# Shaping a nanobody against the endoribonuclease GhoS

The surface covered by the binder on GhoS, an endoribonuclease from Salmonella enterica, combines one face of a helix with a short strand and neighboring loops. The binder is a nanobody of 124 residues.

GhoS sequence: MNINTYIITFNDISNLPVKTAVLDAVLLPEGFSKIIADSYGIPRQLPLGSYAVINTMSKSGTERMIKFVCSKNLSIEPEFKTTLRDDYIF

Starting nanobody: QVQLQESGGGLVQAGGSLRLSCAASGRTSSIDAMGWFRQAPGKEREFVAAIYWSSGSTYDADSVKGRFAISRDNAKNTVYLQMNSLKPEDTAVYYCAAALLFSPDDPDDSFQYWGQGTQVTVSS

Co-folded model of the target and the binder:
């Protein structure tokens, strides 16, 4: 069982700051974070609209969970990109 | 965050019964389903059973169908695994897990939260 760190980046979030506060209220309680250590162990603040999550699910499983959480709680179908932390450019 | 604590494991003779419990704590209102997995020495972790939290609908792996029954007590935030007609091949560490979205077609890729496991040993 592999533990993965994913960085989730929501599209066009910078143009709608109110949506960021709404995303925070839904995602942070489910273990998402706006700060994550990079591959060197240095804490990094993620850009607005980006979140980190650590889990054992695949990329596709993680994306299904995020889509469901957003649909159930916010009635939206957001566009986002999912990147493994080790592939993410800080 | 959700924390899961298993209990009820132990040593039992073949043909016997055992009941596992898993208590969930923390932010439990977001849980869609809870379930059990098991891992025998040298084998991959395998799905055993799951139950949807609100509806109570259950899903069982073919290997345990008819012998194991998953159930829940919503007031206690607890799921149970009743294991009957136990066989030596049921010997494994049993893990409790919780899903924010359970996909019955892909149970191995549905669970975000995991307990530490409880050992079940079935002697011949």
């Amino acid at each position: 069982m592999n533990i993965n760190t994913y960085i989730i980046t929501f599209n066009d979030i910078s143009n709608l700051p109110v949506k960021t506060a709404v995303l925070d209220a839904v995602l942070l309680p489910e273990g998402f974070s706006k700060i994550i250590a990079d591959s060197y162990g240095i804490p990094r603040q993620l850009p607005l609209g980006s979140y980190a999550v650590i889990n054992t699910m695949s990329k596709s499983g993680t994306e299904r969970m995020i889509k469901f959480v957003c649909s159930k709680n916010l009635s939206i179908e957001p566009e986002f990109k999912t990147t493994l932390r080790d592939d993410y450019i800080f | 965050q959700v924390q899961l604590q298993e209990s009820g494991g132990g040593l039992v003779q073949a043909g016997g019964s055992l009941r596992l419990s898993c208590a969930a704590s923390g932010r439990t209102s977001s849980i869609d389903a809870m379930g059990w997995f098991r891992q025998a020495p040298g084998k991959e972790r395998e799905f055993v059973a799951a139950i949807y939290w609100s509806s109570g609908s259950t899903y069982d792996a073919d290997s345990v169908k008819g012998r194991f029954a998953i159930s829940r007590d919503n007031a206690k935030n607890t799921v149970y695994l009743q294991m009957n007609s136990l066989k030596p091949e049921d010997t494994a560490v049993y893990y409790c897990a919780a899903a924010l979205l359970f996909s019955p077609d892909d149970p191995d890729d549905s669970f975000q939260y995991w307990g530490q496991g409880t050992q079940v040993t079935v002697s011949s």

The target helix presents G61, R64, M65, F68, V69 and K72, placing hydrophobic side chains between positive charges. The strand contributes V53 to N55, and the loops M1, P29 to G31 and T56 to S58.

All structures and effects of edits described here come from computational prediction, not measurement. Residues are numbered sequentially along each chain, without an antibody scheme. Every edit is in the binder, and each mutant is compared with the parent sequence, the best design up to that point.

## 1. S103->F and D109->H

Both edits put rings into CDR3. The starting nanobody has no reliable placement on GhoS, so the old contacts are unknown. The mutant scores below the parent sequence and is discarded. Its placement is also uncertain, leaving the result unexplained.

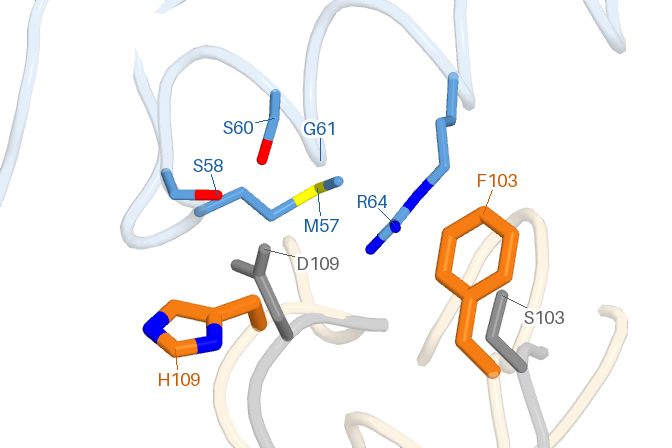
D109->H and S103->F near target M57, S58 and R64, with old side chains in gray, new ones in orange and target residues in blue. In every panel, a dashed line is a polar contact in that particular model; the text goes by what most predictions agree on, which may be fewer bonds.

## 2. D106->S and F111->P

CDR3 loses a negative charge and trades an aromatic residue for proline, at positions with no established contacts. The pair is computed to be unfavorable. No dependable complex emerges to suggest why.

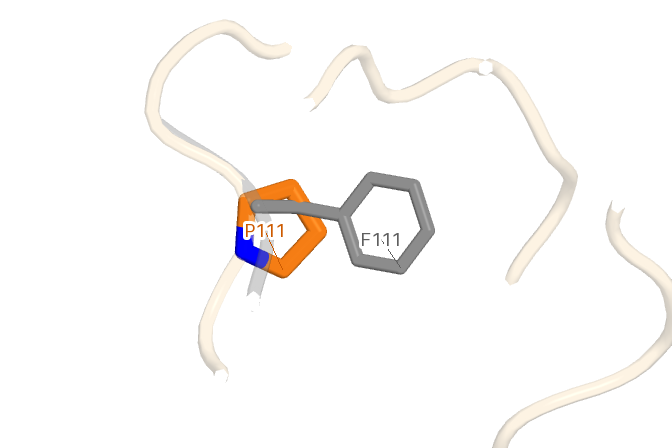
F111->P, with the old binder overlaid on the new pose and no target residue within drawing range.

## 3. S30->Y

A CDR1 serine, whose partners are undefined, becomes a bulky tyrosine. Computed binding goes down, and the starting design remains the parent sequence. The tyrosine's contacts cannot be assigned either.

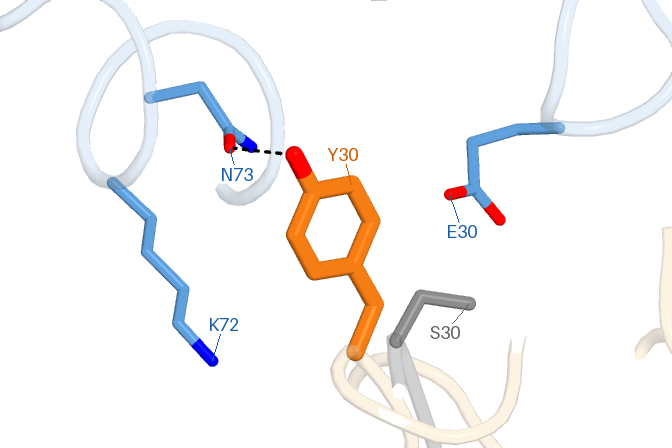
S30->Y near target E30, K72 and N73.

## 4. L101->G and D109->H

In CDR3, leucine gives way to glycine and aspartate to histidine, neither old residue having known contacts. This mutant scores far above the parent sequence and replaces it.

The nanobody now has a well-defined placement. H109 rests against target M57 and S58 and hydrogen bonds to the S58 backbone, while its own backbone bonds to target R64. G101 only grazes target R64 and F68. Glycine may relieve crowding or let the loop bend so that histidine can settle. Neither edit is isolated, although mutant 1 shows that H109 does not guarantee a gain.

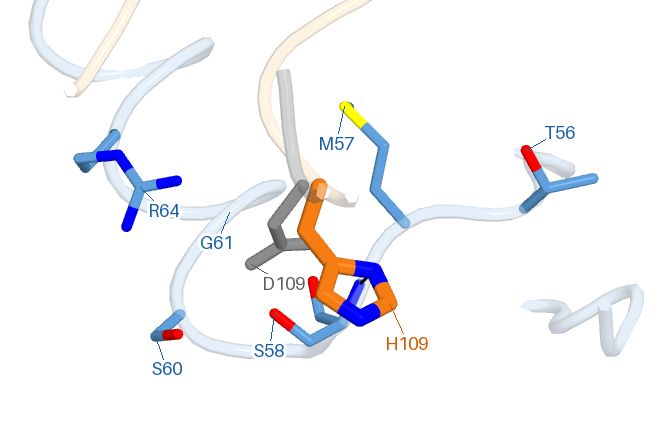
D109->H near target T56, M57, S58 and R64.

## 5. D32->I

Binder D32, in CDR1, lies against target F68 and is changed to hydrophobic isoleucine. The edit is predicted to be strongly deleterious, and the placement becomes uncertain. An aromatic neighbor evidently does not ensure that a nonpolar residue will suit. Aspartate may support the loop's shape, or branched isoleucine may fit poorly.

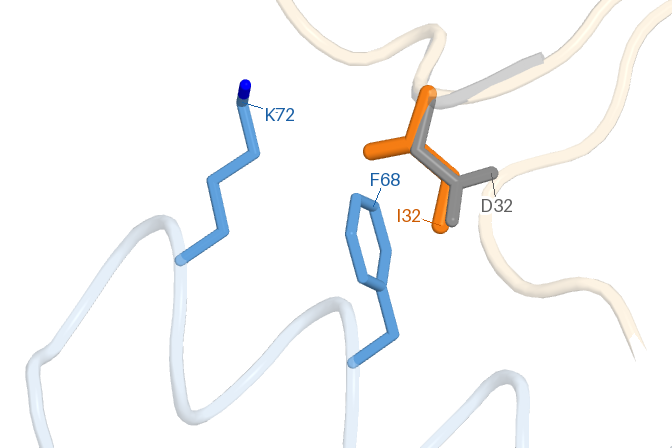
D32->I overlaid on the parent's pose, beside target F68 and K72.

## 6. H109->W and Y113->H

These CDR3 edits enlarge H109, which sits on target M57 and S58, and shorten Y113, which hydrogen bonds to target E30. Computed binding goes down sharply. New contacts are unresolved, but tryptophan may crowd the target loop, histidine may fall short of E30, or both.

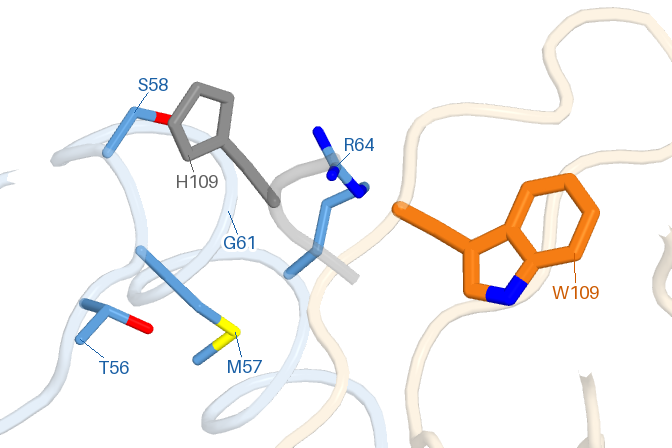
H109->W overlaid on the parent's pose, near target M57, S58 and R64.

## 7. S30->G and D32->F

In CDR1, glycine replaces S30, which brushes target E30, F68 and K72, and phenylalanine replaces D32, which meets F68. Together they are computed to be highly unfavorable, with no trustworthy complex. As in mutant 5, a hydrophobic residue at position 32 may be at fault, though glycine could also loosen the loop.

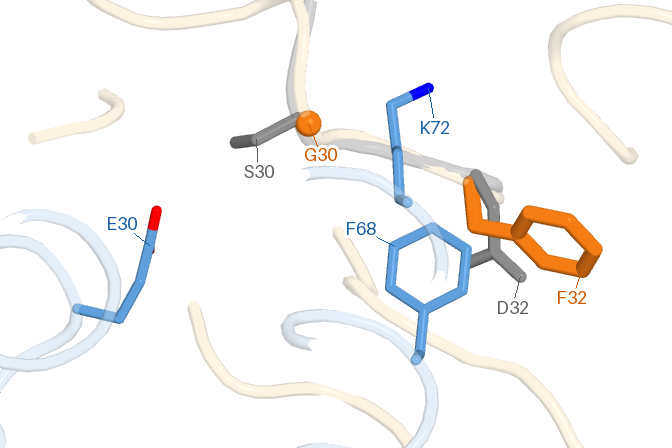
D32->F and S30->G overlaid on the parent's pose, near target E30, F68 and K72.

## 8. S30->D and G101->D

Aspartates enter CDR1 and CDR3, where S30 lightly contacts target E30, F68 and K72, and G101 skims R64 and F68. The mutant scores far below the parent sequence and cannot be placed reliably. Despite the nearby positive charges, binder D30 could be repelled by target E30, and position 101 may have no room for a side chain.

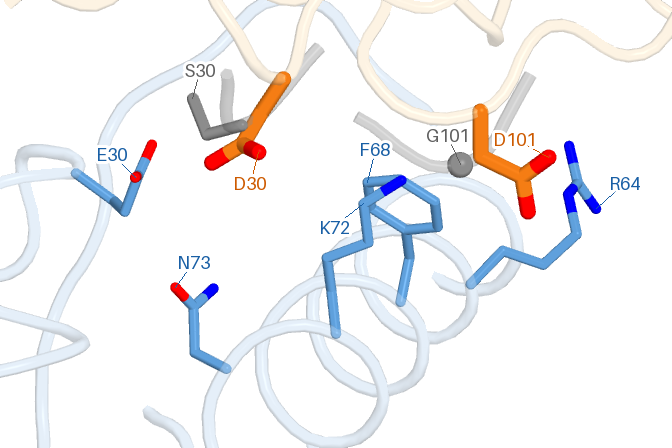
S30->D and G101->D near target E30, R64, F68 and K72.

## 9. S30->Q and L100->R

The lightly engaged S30 becomes glutamine, while arginine replaces CDR3 L100, which nestles against target E30, M65, F68 and V69. The combination is predicted to be severely deleterious, and its contacts are indeterminate. Forcing a charge into a largely hydrophobic patch is a plausible cause, although the glutamine may contribute.

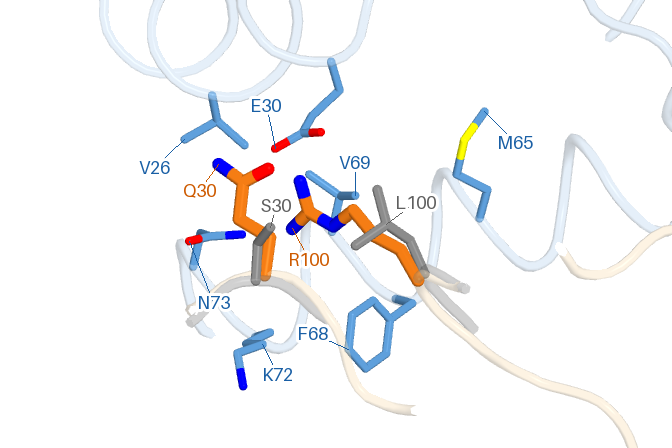
L100->R and S30->Q overlaid on the parent's pose, near target E30, M65, F68 and V69.

## 10. F111->Y

This edit adds a hydroxyl to CDR3 F111, which has only marginal contact with target M57. Computed binding goes down steeply, and the defined placement is lost. So slight a contact does not explain the drop. The ring may instead support CDR3 from within the nanobody, where a polar group could be costly.

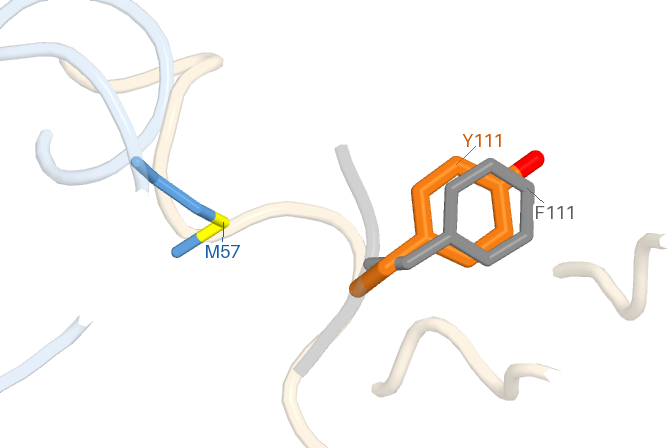
F111->Y overlaid on the parent's pose, beside target M57.

## 11. S30->L and F111->V

Aliphatic residues replace S30, at the fringe of target E30, F68 and K72, and F111, at the fringe of M57. The result scores far below the parent sequence.

L30 presses against target E30 and K72, and V111 still grazes M57. Elsewhere, however, binder H109 loses its backbone hydrogen bond to target R64, and binder Q112 its packing against target M65. These losses suggest a shift in CDR3, perhaps because valine cannot fill the ring's space, but the edits' effects cannot be separated.

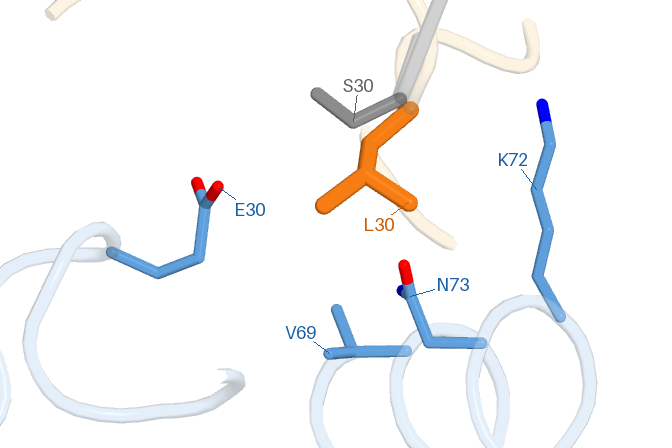
S30->L near target E30, V69, K72 and N73.

## 12. S103->F

CDR3 S103, which lies against target R64, becomes phenylalanine. The edit is computed to be favorable and joins G101 and H109 in the parent sequence.

F103 contacts both R64 and F68 of the target, probably covering more of the helix with its broad ring. The salt bridge to R64 passes from binder D106 to D105, while L100 gives up its packing against F68 and H109 its backbone bond to R64. Since this sequence differs from mutant 1 only by L101->G, the comparison also shows that glycine matters in this background.

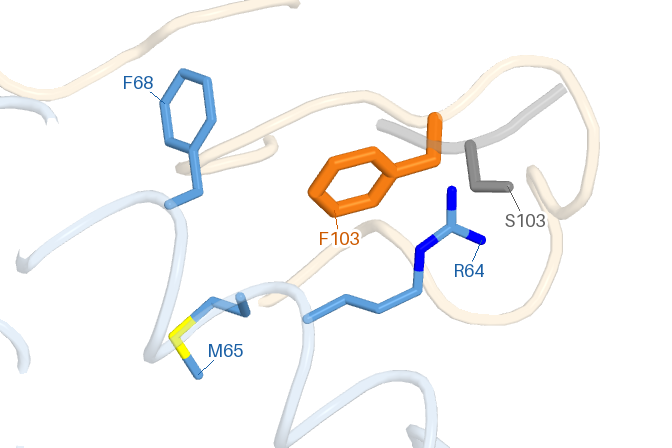
S103->F near target R64, M65 and F68.

## 13. G101->D and F111->G

Within CDR3, G101, just touching target F68, becomes aspartate, and F111, just touching T56 and M57, becomes glycine. The pair is predicted to be strongly deleterious and yields no credible placement. Either edit could distort the loop, consistent with earlier mutants that replace G101 or F111.

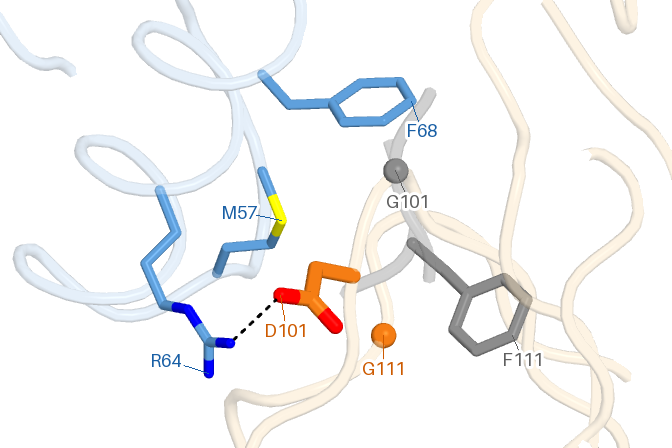
F111->G and G101->D near target M57, R64 and F68.

## 14. F103->W and H109->I

Tryptophan replaces F103 against target R64 and F68, and isoleucine replaces H109 against M57 and S58. Computed binding goes down by a wide margin, leaving the new contacts uncertain. Isoleucine's side chain cannot hydrogen bond to the S58 backbone, and tryptophan may be too large, so either could be responsible.

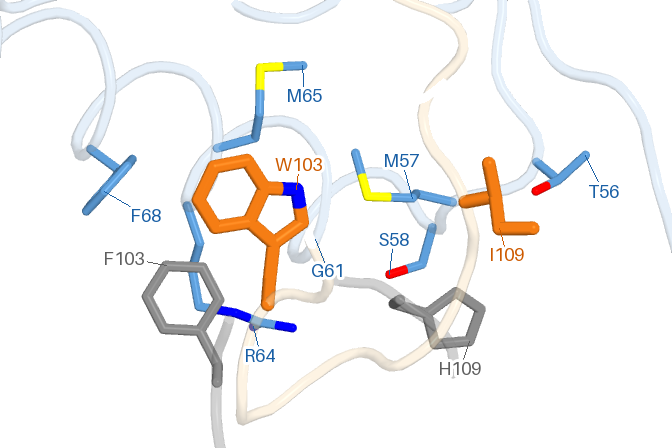
F103->W and H109->I near target M57, S58, R64 and F68.

## 15. F103->L

Here F103 alone is edited, exchanging the ring that meets target R64 and F68 for leucine. The mutant scores far below the parent sequence and lacks a settled placement. Hydrophobicity alone seems insufficient, perhaps because a flat ring lies against arginine and phenylalanine better than a branched chain does.

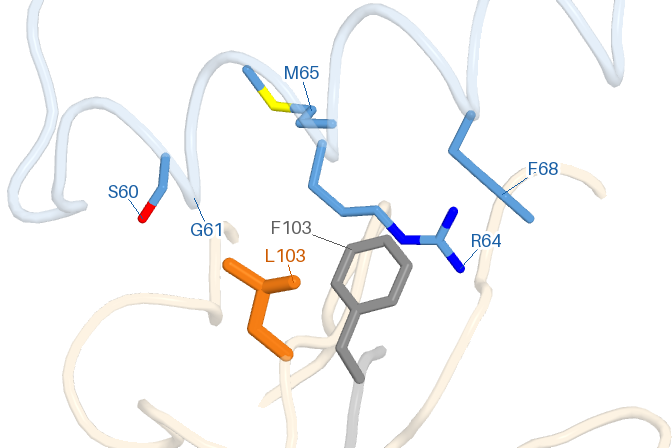
F103->L near target G61, R64, M65 and F68.

## 16. S29->Q and Q112->M

CDR1 S29, which brushes target K72, becomes glutamine. CDR3 Q112, loosely contacting target E30, V53, I54, N55, M57 and M65, becomes methionine. The edits are predicted to be beneficial, and both enter the parent sequence.

Each new residue keeps the same light contacts, while binder Q1 gains packing against target G31. Methionine may suit its partly nonpolar surroundings better, but the contacts do not reveal which edit helps.

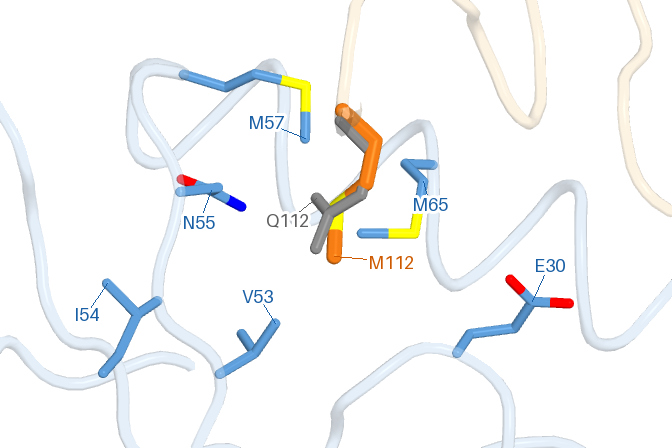
Q112->M among target E30, V53, I54, N55, M57 and M65.

## 17. Y113->D

Aspartate replaces CDR3 Y113, which hydrogen bonds to both the side chain and the backbone of target E30. This is computed to be very unfavorable, and no reliable complex remains. The likely reason is that a long hydrogen bond donor gives way to a short acid, which E30 would repel.

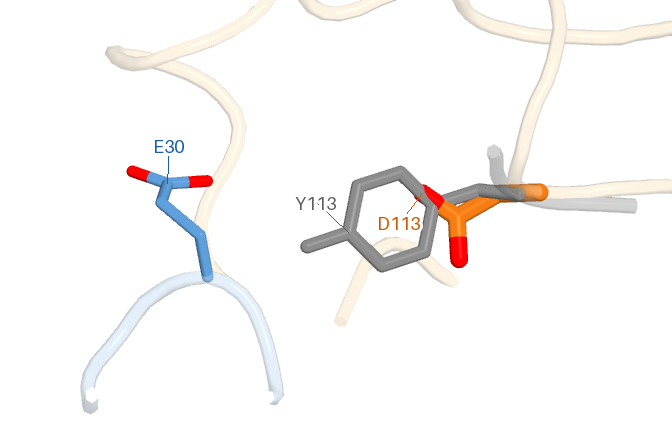
Y113->D beside target E30.

## 18. F103->Y and S110->F

In CDR3, F103 gains a hydroxyl beside target R64 and F68, and S110, in slight contact with target M57, becomes phenylalanine. Computed binding goes down greatly, so the parent sequence stands. With the placement unresolved, either the added polarity at 103 or the bulk at 110 could be the cause.

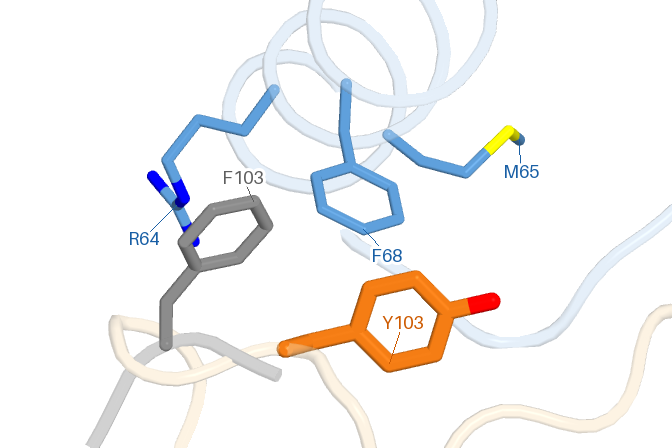
F103->Y near target R64, M65 and F68.

## The resulting design and the preferences of GhoS

The best design is mutant 16, which carries S29->Q, L101->G, S103->F, D109->H and Q112->M. It scores far above the starting nanobody, and its interface is predicted with confidence.

Final nanobody: QVQLQESGGGLVQAGGSLRLSCAASGRTQSIDAMGWFRQAPGKEREFVAAIYWSSGSTYDADSVKGRFAISRDNAKNTVYLQMNSLKPEDTAVYYCAAALGFFPDDPDHSFMYWGQGTQVTVSS

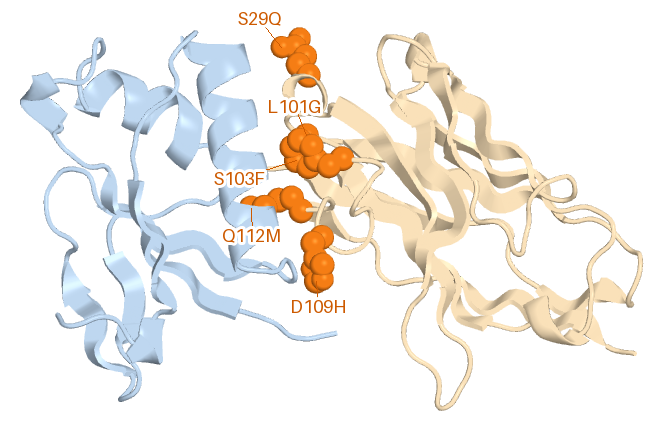
The final complex, with GhoS in pale blue, the nanobody in pale orange and side chains that differ from the start as orange spheres.

CDR3 carries much of the modelled interface. On the target helix, the predictions favor a hydrophobic binder L100 against M65 and V69, and phenylalanine at 103 against R64 and F68. Binder D105 forms a salt bridge with R64, and binder D32 adjoins F68. At target M57 and S58, they favor H109, a compact ring that both packs and hydrogen bonds.

Target E30 is met by hydrogen bonds from binder Y113 and S30 and a salt bridge from binder R27. The framework adds contacts that no edit tests: binder Q1 with target P29 and G31, binder R45 with target M1, and binder W114 with target M1 and T56.

The predictions also favor keeping G101 and F111, probably for the shape of CDR3, and accept Q29 and M112 as a pair. Single edits argue against isoleucine at 32, leucine at 103, tyrosine at 111 and an acid at 113. Paired edits, less decisively, argue against a charge at 100 or 101 and against replacing S30 or H109.